# A nanobody against Sm protein F from Trichonephila

The nanobody covered a patch of Sm protein F built mainly from β-strands, with a tryptophan-bearing loop alongside. Aliphatic, aromatic and charged side chains lay close together on this surface, facing the binder's CDR2 and CDR3 loops.

Target sequence: MSTVSVPIVNPKPFLRSLVGKWVNVKLKWGLEYRGRLVISDVYMNLQLELVEEYTEKEVHGRMDKLIIRCNNVLHIHELDNEETEKIVQYWQSRGRLEK

Starting nanobody: QVQLQESGGGLVQAGGSLTLSCAVSGLTDSTGVVGWFRQAPGKEREFVAAIRWIIGATYYTDSVKGRFTISRDNAKNTVFLQMNSLKPEDTAVYYCAANSNKAPPRVYREELYDYWGQGTQVTVSS

Here is the predicted structure of the unmutated complex.
């Protein structure tokens, strides 16, 4: 069992607890997406909003929404306070979030 | 064996709209990217937009944000570039390009794209 990913148990309550929060989603091939989790459906597809693509500790792109199919996900976790402040400040500067 | 064919270029008046298409074959890698680049006469080729093939993430250069939209037809292996509010500065040959290497490329860097179409001319008159 990987120590860097969500354990393989019933993950549905954990994912529901993340709705509305700022998360990092790592794909199986290494790309990471950070954004606010809006929807996690019964198939555990993730809809993120206010999204940054993140690799090698750098942002490479930004998009308003992204749907990530569950079969592409390696793991998901909530951003820490510092990470959250950075992404929130960016979108606030663009008028997409309240100050 | 990735092959790319652009279509949809033409002459359009400033403020008008145009949709470019790129027919893509052979792109199956989960790290694959299709991008649009453009080259105006006497200038270097520049990044316009890109879409990651499987995940669908999209990227735009600043000068086209809000005016251009890149998308992929899920039923067909076709990428579209919808260009709205066109300006004379958008006049260029537009190239479709792709990369399917194992590492995710930085989508805006043209040297990371291995496959290129022949280009389609877009001319925006004032």
């Amino acid at each position: 069992m990987s120590t860097v990913s969500v354990p393989i148990v019933n993950p549905k309550p954990f994912l529901r607890s993340l709705v509305g929060k700022w998360v990092n989603v790592k794909l199986k091939w290494g790309l990471e997406y950070r954004g606010r989790l809006v929807i996690s459906d019964v198939y555990m597809n993730l809809q993120l909003e206010l999204v940054e693509e993140y690799t090698e500790k750098e942002v490479h792109g930004r998009m308003d929404k992204l749907i990530i199919r569950c079969n592409n996900v390696l793991h998901i976790h909530e951003l820490d306070n510092e990470e959250t402040e950075k992404i929130v400040q960016y979108w606030q500067s663009r008028g997409r979030l309240e100050k | 064996q990735v092959q790319l064919q652009e279509s949809g270029g033409g002459l359009v008046q400033a403020g008008g709209s145009l949709t470019l298409s790129c027919a893509v074959s052979g792109l199956t890698d989960s790290t694959g990217v299709v991008g649009w680049f453009r080259q105006a006469p006497g200038k270097e080729r520049e990044f316009v937009a890109a879409i990651r093939w499987i995940i669908g993430a999209t990227y735009y250069t600043d000068s086209v944000k809000g005016r251009f939209t890149i998308s992929r037809d899920n039923a067909k292996n076709t990428v579209f570039l919808q260009m709205n509010s066109l300006k004379p500065e958008d006049t260029a040959v537009y190239y479709c390009a792709a990369n399917s290497n194992k590492a995710p490329p930085r989508v805006y860097r043209e040297e990371l794209y291995d496959y290129w179409g022949q280009g389609t001319q877009v001319t925006v008159s004032s």

Every complex described here was a computer model, and every outcome a prediction drawn from such models rather than a measurement. Residues are numbered sequentially along each chain, without an antibody numbering scheme. Each mutant was built on and compared with the working design, the best so far, which was initially the starting nanobody.

## The polar contacts of CDR2 and CDR3

The first mutant combined Y59D and R106M. Tyr59 in CDR2 had hydrogen-bonded to target Glu53 and rested against Gly61, while Arg106 in CDR3 had formed a salt bridge with target Glu58 and a hydrogen bond with His60. The pair was predicted to be damaging, and no reliable complex emerged. An aspartate facing Glu53 may have been repelled, although either substitution could have been responsible.

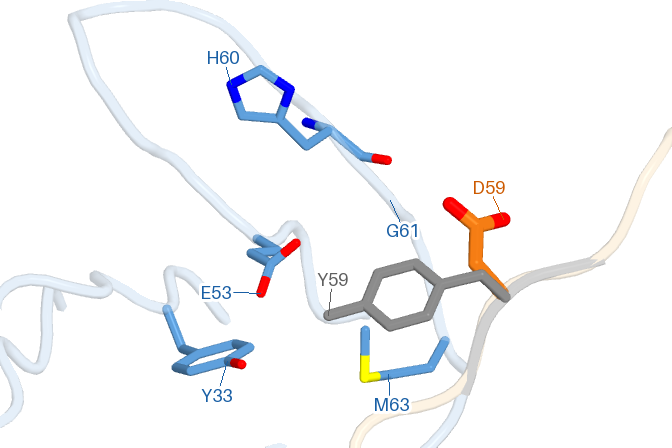
Y59D overlaid on the earlier pose near target Glu53, His60 and Gly61, with the old side chain gray, the new one orange and target residues blue. In every panel, a dashed line is a polar contact in that particular model; the discussion ignores those that don't recur across predictions.

R52V was paired with R106L, replacing both arginines that bridged to target glutamates; Arg52 in CDR2 had engaged Glu53 and lain against Leu31. This mutant was a poorer predicted binder, with no dependable placement. Aliphatic side chains cannot form salt bridges, a plausible handicap beside these acidic residues.

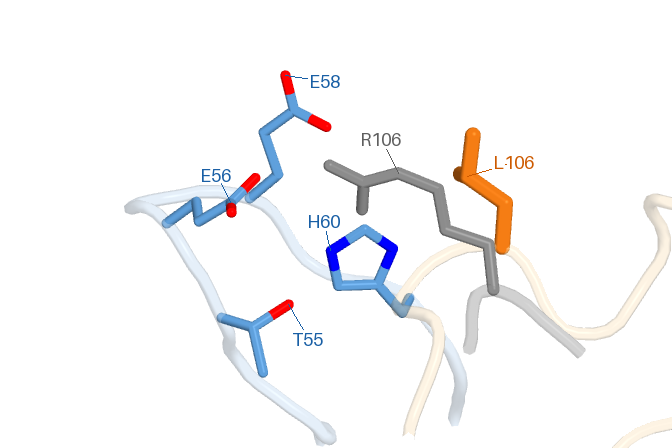
R106L superimposed on the earlier pose near target Thr55, Glu56, Glu58 and His60.

R52Y and Y59L together altered both of the binder's partners for target Glu53. The combination was predicted to be damaging and left the binding mode uncertain. Losing both the positive charge at 52 and the hydrogen-bond donor at 59 may have left that carboxylate poorly satisfied.

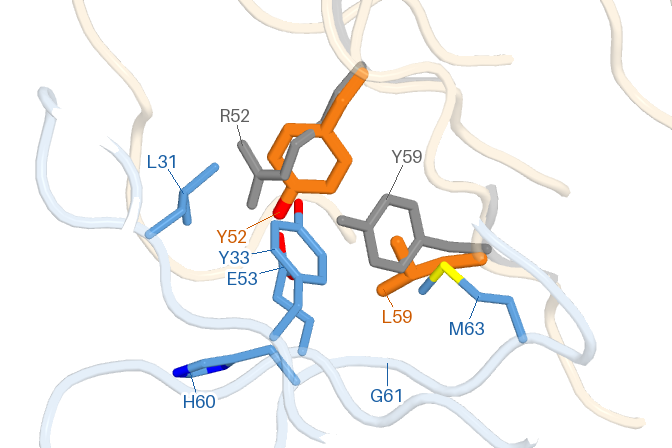
R52Y and Y59L laid onto the earlier pose near target Leu31, Tyr33, Glu53 and His60.

A103R introduced a long, charged side chain in CDR3, where alanine had made no consistent target contact. The result was a poorer predicted binder that could not be placed confidently. The contacts offered no explanation, though arginine might have crowded the loop.

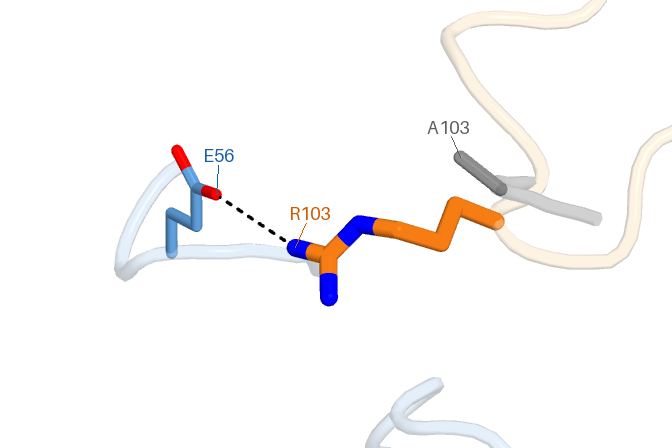
A103R shown with target Glu56.

The next mutant carried I54L and Y59K in CDR2. Ile54 had only grazed target Asn72, whereas Tyr59 had engaged Glu53 and Gly61. The pair was predicted to be tolerated, with no clear gain, and was not retained. Leu54 and the binder's Ala103 now packed on target Trp29, and Lys59 lay against His60 and hydrogen-bonded to its backbone. These contacts may have offset the lost bond to Glu53.

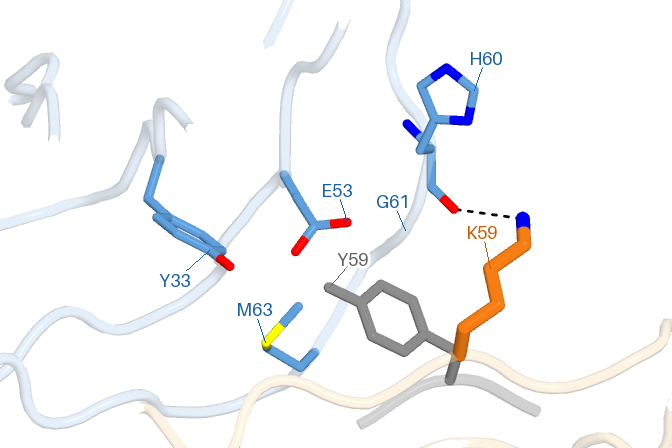
Y59K beside target Tyr33, Glu53, His60, Gly61 and Met63.

R52Y was then made alone, replacing the arginine that contacted target Leu31 and Glu53. It was predicted to be damaging and gave no trustworthy pose. Since tyrosine can still pack and donate a hydrogen bond, the arginine's charge or flexible reach probably mattered. This substitution was sufficient to account for the earlier R52Y/Y59L result.

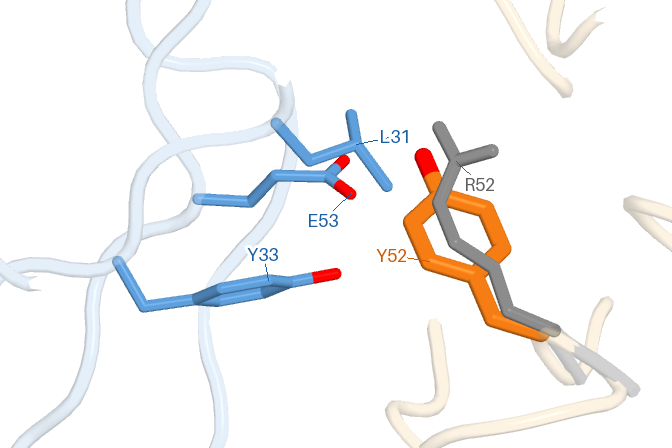
R52Y overlaid on the earlier pose with target Leu31, Tyr33 and Glu53.

## The hydrophobic patch and the periphery

I55L was combined with Y59G. Ile55 in CDR2 had nestled among target Leu27, Tyr33, Leu66 and Ile68, and Tyr59 had bonded to Glu53. The mutant was a poorer predicted binder without a well-defined complex. Glycine removed a side-chain hydrogen bond and leucine reshaped a hydrophobic contact, but their effects could not be separated here.

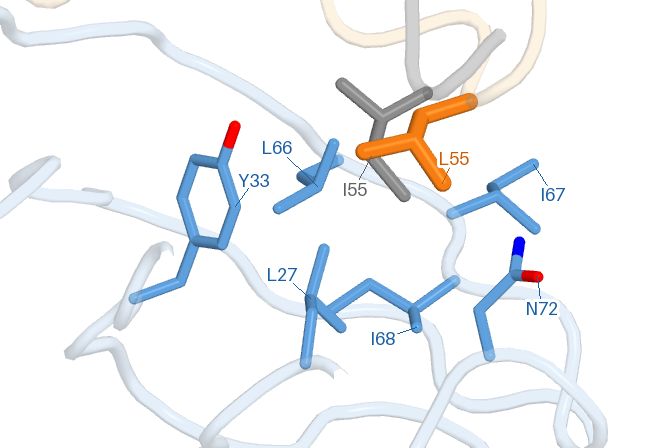
I55L among target Leu27, Tyr33, Leu66, Ile68 and Asn72.

T31S removed a methyl group from a CDR1 residue that had no stable target contact. The substitution was predicted to be neutral and was not adopted. Ser31 also stayed clear of the target, which probably explained the indifference, although the binder's Ile55 lost its contact with target Leu66.

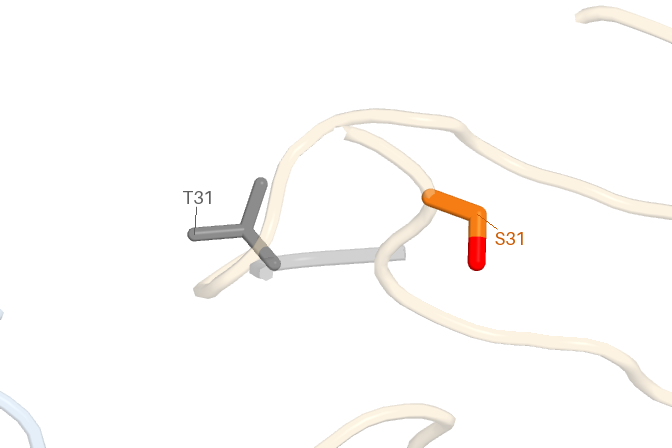
T31S with the old binder laid onto the new pose and no target residue close enough to draw.

On its own, I55L exchanged the isoleucine lying against target Leu27, Tyr33, Leu66 and Ile68 for its isomer. The exchange was predicted to be damaging, and no convincing pose was found. Leucine is similarly hydrophobic but branches one carbon farther from the backbone, so the patch, or the loop's conformation, appeared to favor isoleucine's β-branched shape.

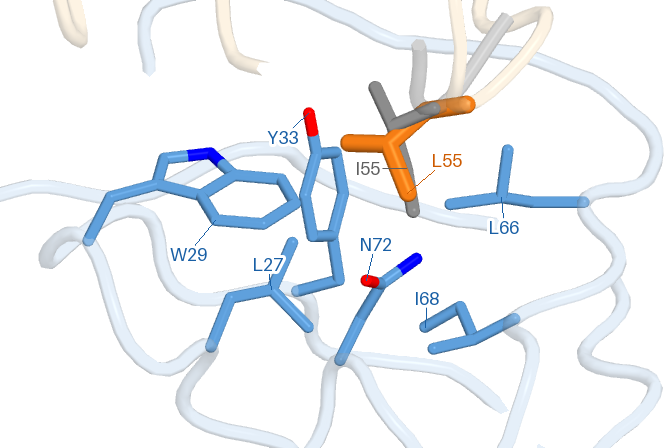
I55L with target Leu27, Trp29, Tyr33, Leu66, Ile68 and Asn72.

Y108F deleted the hydroxyl of a CDR3 tyrosine that had not steadily touched the target. It was predicted to be tolerated, leaving the working design unchanged. Phe108 made no lasting contact either, suggesting that the hydroxyl had little role in this complex.

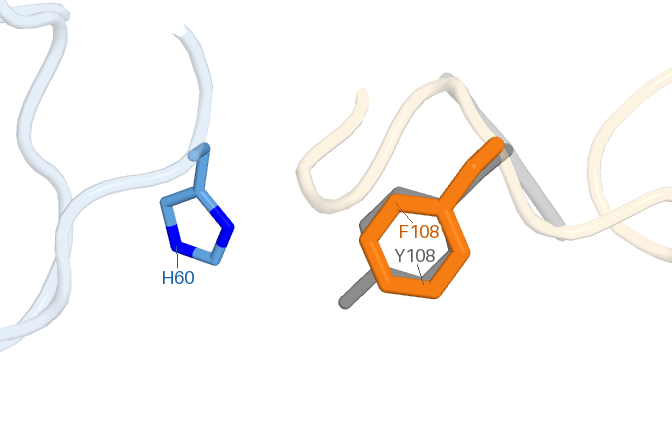
Y108F near target His60.

## The strand around target His60

G56R and Y59H were introduced together in CDR2. Gly56 had brushed target Leu66, and Tyr59 had hydrogen-bonded to Glu53 while packing on it and Gly61. This mutant was a far better predicted binder and became the working design. His59 kept the bond to Glu53 and added one to the backbone of target His60, while the binder's Arg52 now also packed on Glu53. Arg56 hardly touched Leu66. A compact imidazole with two polar nitrogens seemed suited to linking both partners, though the pair did not isolate its contribution.

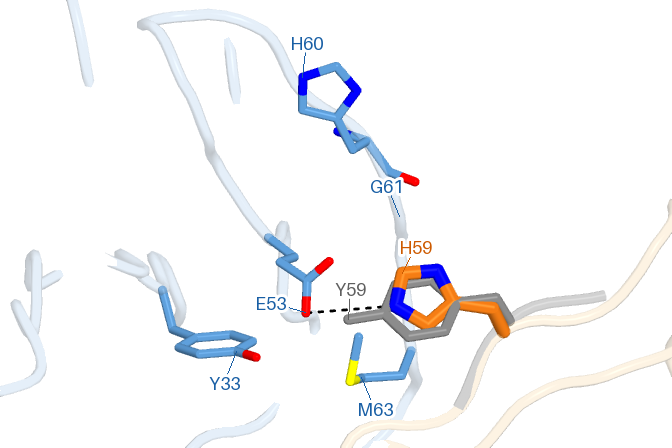
Y59H with target Tyr33, Glu53, His60, Gly61 and Met63.

P104L and R106T both fell in CDR3. Pro104 had lacked a steady contact, whereas Arg106 had bridged to target Glu58 and leaned on His60. The pair was predicted to be advantageous, and both substitutions were carried forward. Leu104 lightly touched target Leu31 and Thr55, and Thr106 skimmed His60. The binder's Tyr108 now packed on His60 and bonded to its backbone, while Ala103 left target Leu31. Resettling of the loop may have produced the gain; the Glu58 salt bridge was evidently dispensable in this setting.

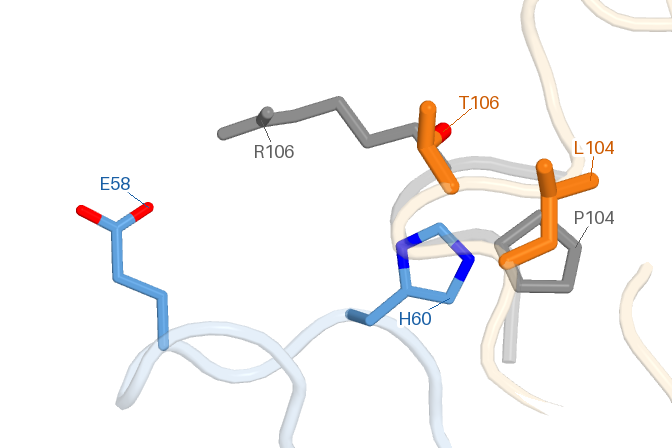
P104L and R106T shown with target Glu58 and His60.

I55Y and Y108D followed. Ile55 had been packing on target Leu27 and Ile68, and Tyr108 had held His60 through packing and a hydrogen bond. The combination was predicted to be severely damaging, with no credible complex. Tyrosine may have fitted badly where even leucine had been unfavorable, and aspartate brought negative charge toward an acidic region. Neither could be blamed alone.

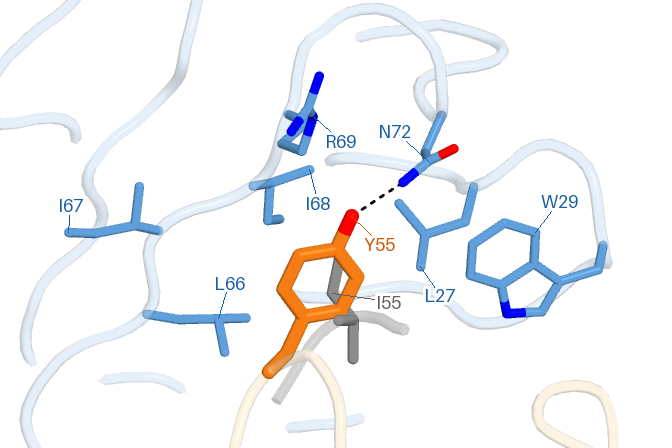
I55Y near target Leu27, Trp29, Leu66, Ile68 and Asn72.

## The central strands and the Trp29 loop

A57F enlarged a CDR2 side chain that had touched target Tyr33 and Met63. The mutant was a better predicted binder and took over as the working design. Phe57 kept those contacts and extended to target Val51, Glu53, Gly61, Arg62 and Leu66. Its ring probably filled space between the strands that a methyl group had left open, outweighing the loss of the contacts between the binder's Tyr108 and target His60.

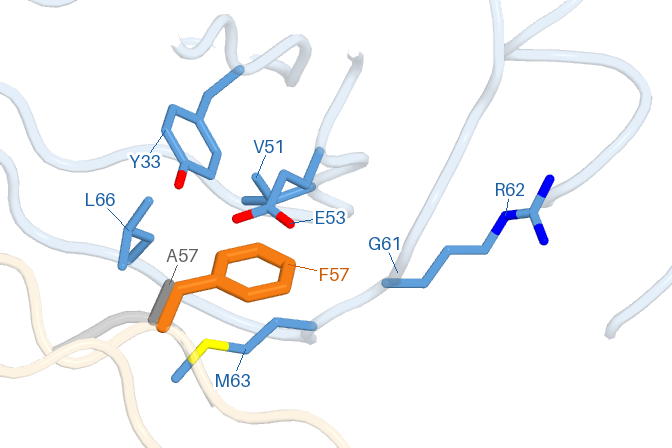
A57F among target Tyr33, Val51, Glu53, Gly61, Arg62, Met63 and Leu66.

K102Y was paired with L104R in CDR3. Lys102 had packed on target Trp29 and hydrogen-bonded to it through the main chain; Leu104 had only grazed target Leu31. A far poorer predicted binder resulted. Tyr102 made no steady contact, and Arg104 remained marginal. The binder's Thr31 and Ile55 met Trp29 as Ile54 left it, and Pro105 reached target His60. Disruption of the original hold on Trp29 was a likely cost, although the charge added at 104 could also have contributed.

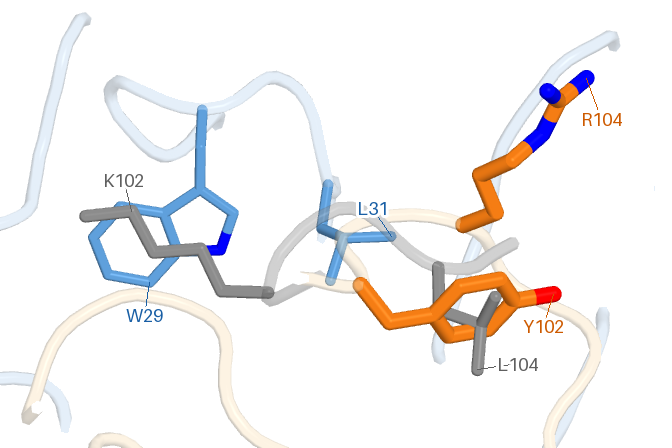
K102Y and L104R beside target Trp29 and Leu31.

R52P and F57H changed the arginine that bridged to target Glu53 and the ring that spanned Tyr33, Met63 and their neighbors. The pair was predicted to be highly damaging and could not be positioned reliably. Proline removed the charge and may have distorted CDR2, while histidine offered a smaller, more polar ring to a largely hydrophobic site. Their separate shares remained unknown.

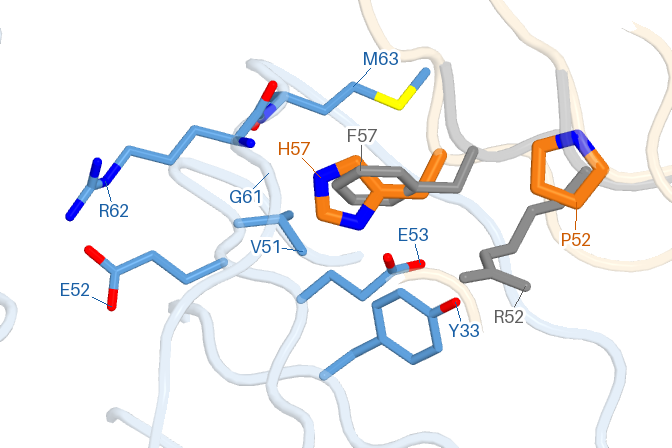
R52P and F57H superimposed on the earlier pose near target Tyr33, Val51, Glu53 and Met63.

R56G restored the original glycine where arginine had been only lightly touching target Met63 and Leu66. The reversion was predicted to be neutral, so Arg56 stayed. Gly56 made the same faint contacts. Arginine thus appeared to add little, pointing to Y59H as the likely source of the earlier large gain.

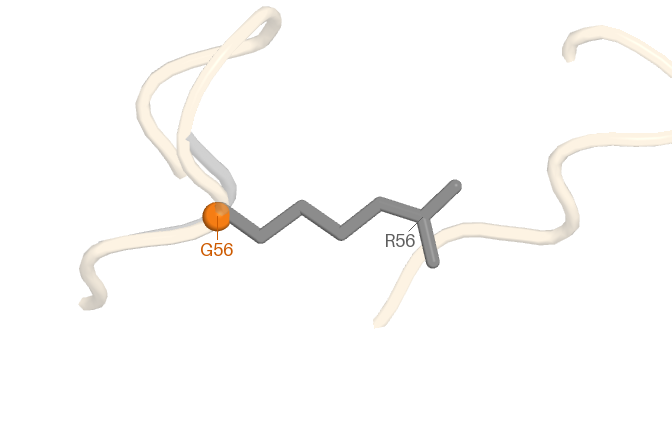
R56G, with no target residue near enough to be drawn.

F57S put a small polar side chain in place of the ring that lay across the target's strands. The mutant was a poorer predicted binder and was set aside. Ser57 hydrogen-bonded to target Tyr33 and Glu53 and still touched Met63 and Leu66, but no longer reached Val51, Gly61 or Arg62. The binder's His59 and Lys102 lost their bonds to target His60 and Trp29, respectively, although Pro105 gained one to His60 and minor packing appeared elsewhere. The new hydrogen bonds apparently could not replace broad aromatic packing.

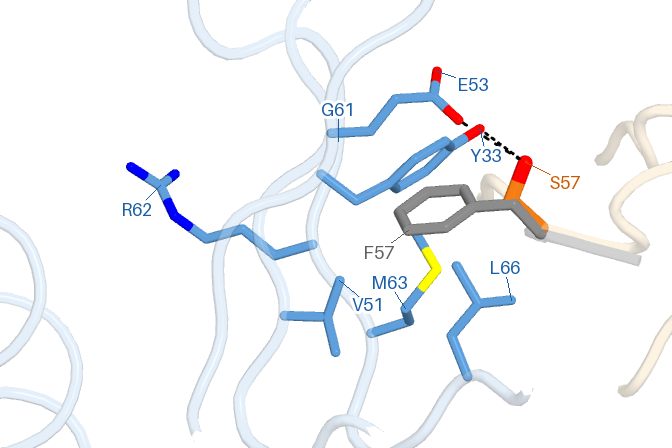
F57S with target Tyr33, Val51, Glu53, Gly61, Arg62, Met63 and Leu66.

## The interface as a whole

The best design carried G56R, A57F, Y59H, P104L and R106T. It was a far better predicted binder than the starting nanobody, with a confidently modeled interface.

Final nanobody: QVQLQESGGGLVQAGGSLTLSCAVSGLTDSTGVVGWFRQAPGKEREFVAAIRWIIRFTHYTDSVKGRFTISRDNAKNTVFLQMNSLKPEDTAVYYCAANSNKALPTVYREELYDYWGQGTQVTVSS

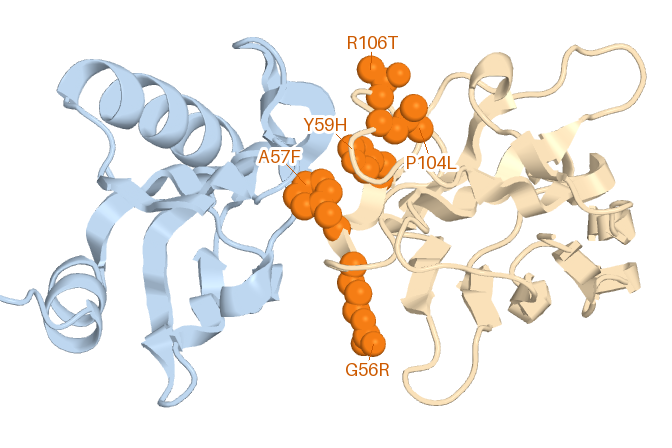
The whole final complex, with the target pale blue, the binder pale orange and the side chains that differ from the start as orange spheres.

The predictions favored a binder anchored through CDR2. Target Glu53 was best served by a salt bridge from Arg52 and a hydrogen bond from His59, which also reached the backbone of target His60. The neighboring hydrophobic surface favored a large nonpolar ring at binder position 57, against target Tyr33, Val51, Met63 and Leu66, and β-branched isoleucine at 55, against Leu27 and Tyr33. At the edges, the binder's Ile54 and Lys102 held target Trp29, and Pro105 rested on Thr55. Binder positions 31 and 56 accepted the alternatives tried, and 106 did not require arginine when threonine accompanied Leu104.

The models argued against removing the arginine at 52, reshaping Ile55, shrinking Phe57 to serine or placing arginine at 103. Aspartate at 59 or 108 and changes to Lys102 also warranted caution, although those appeared only in paired substitutions.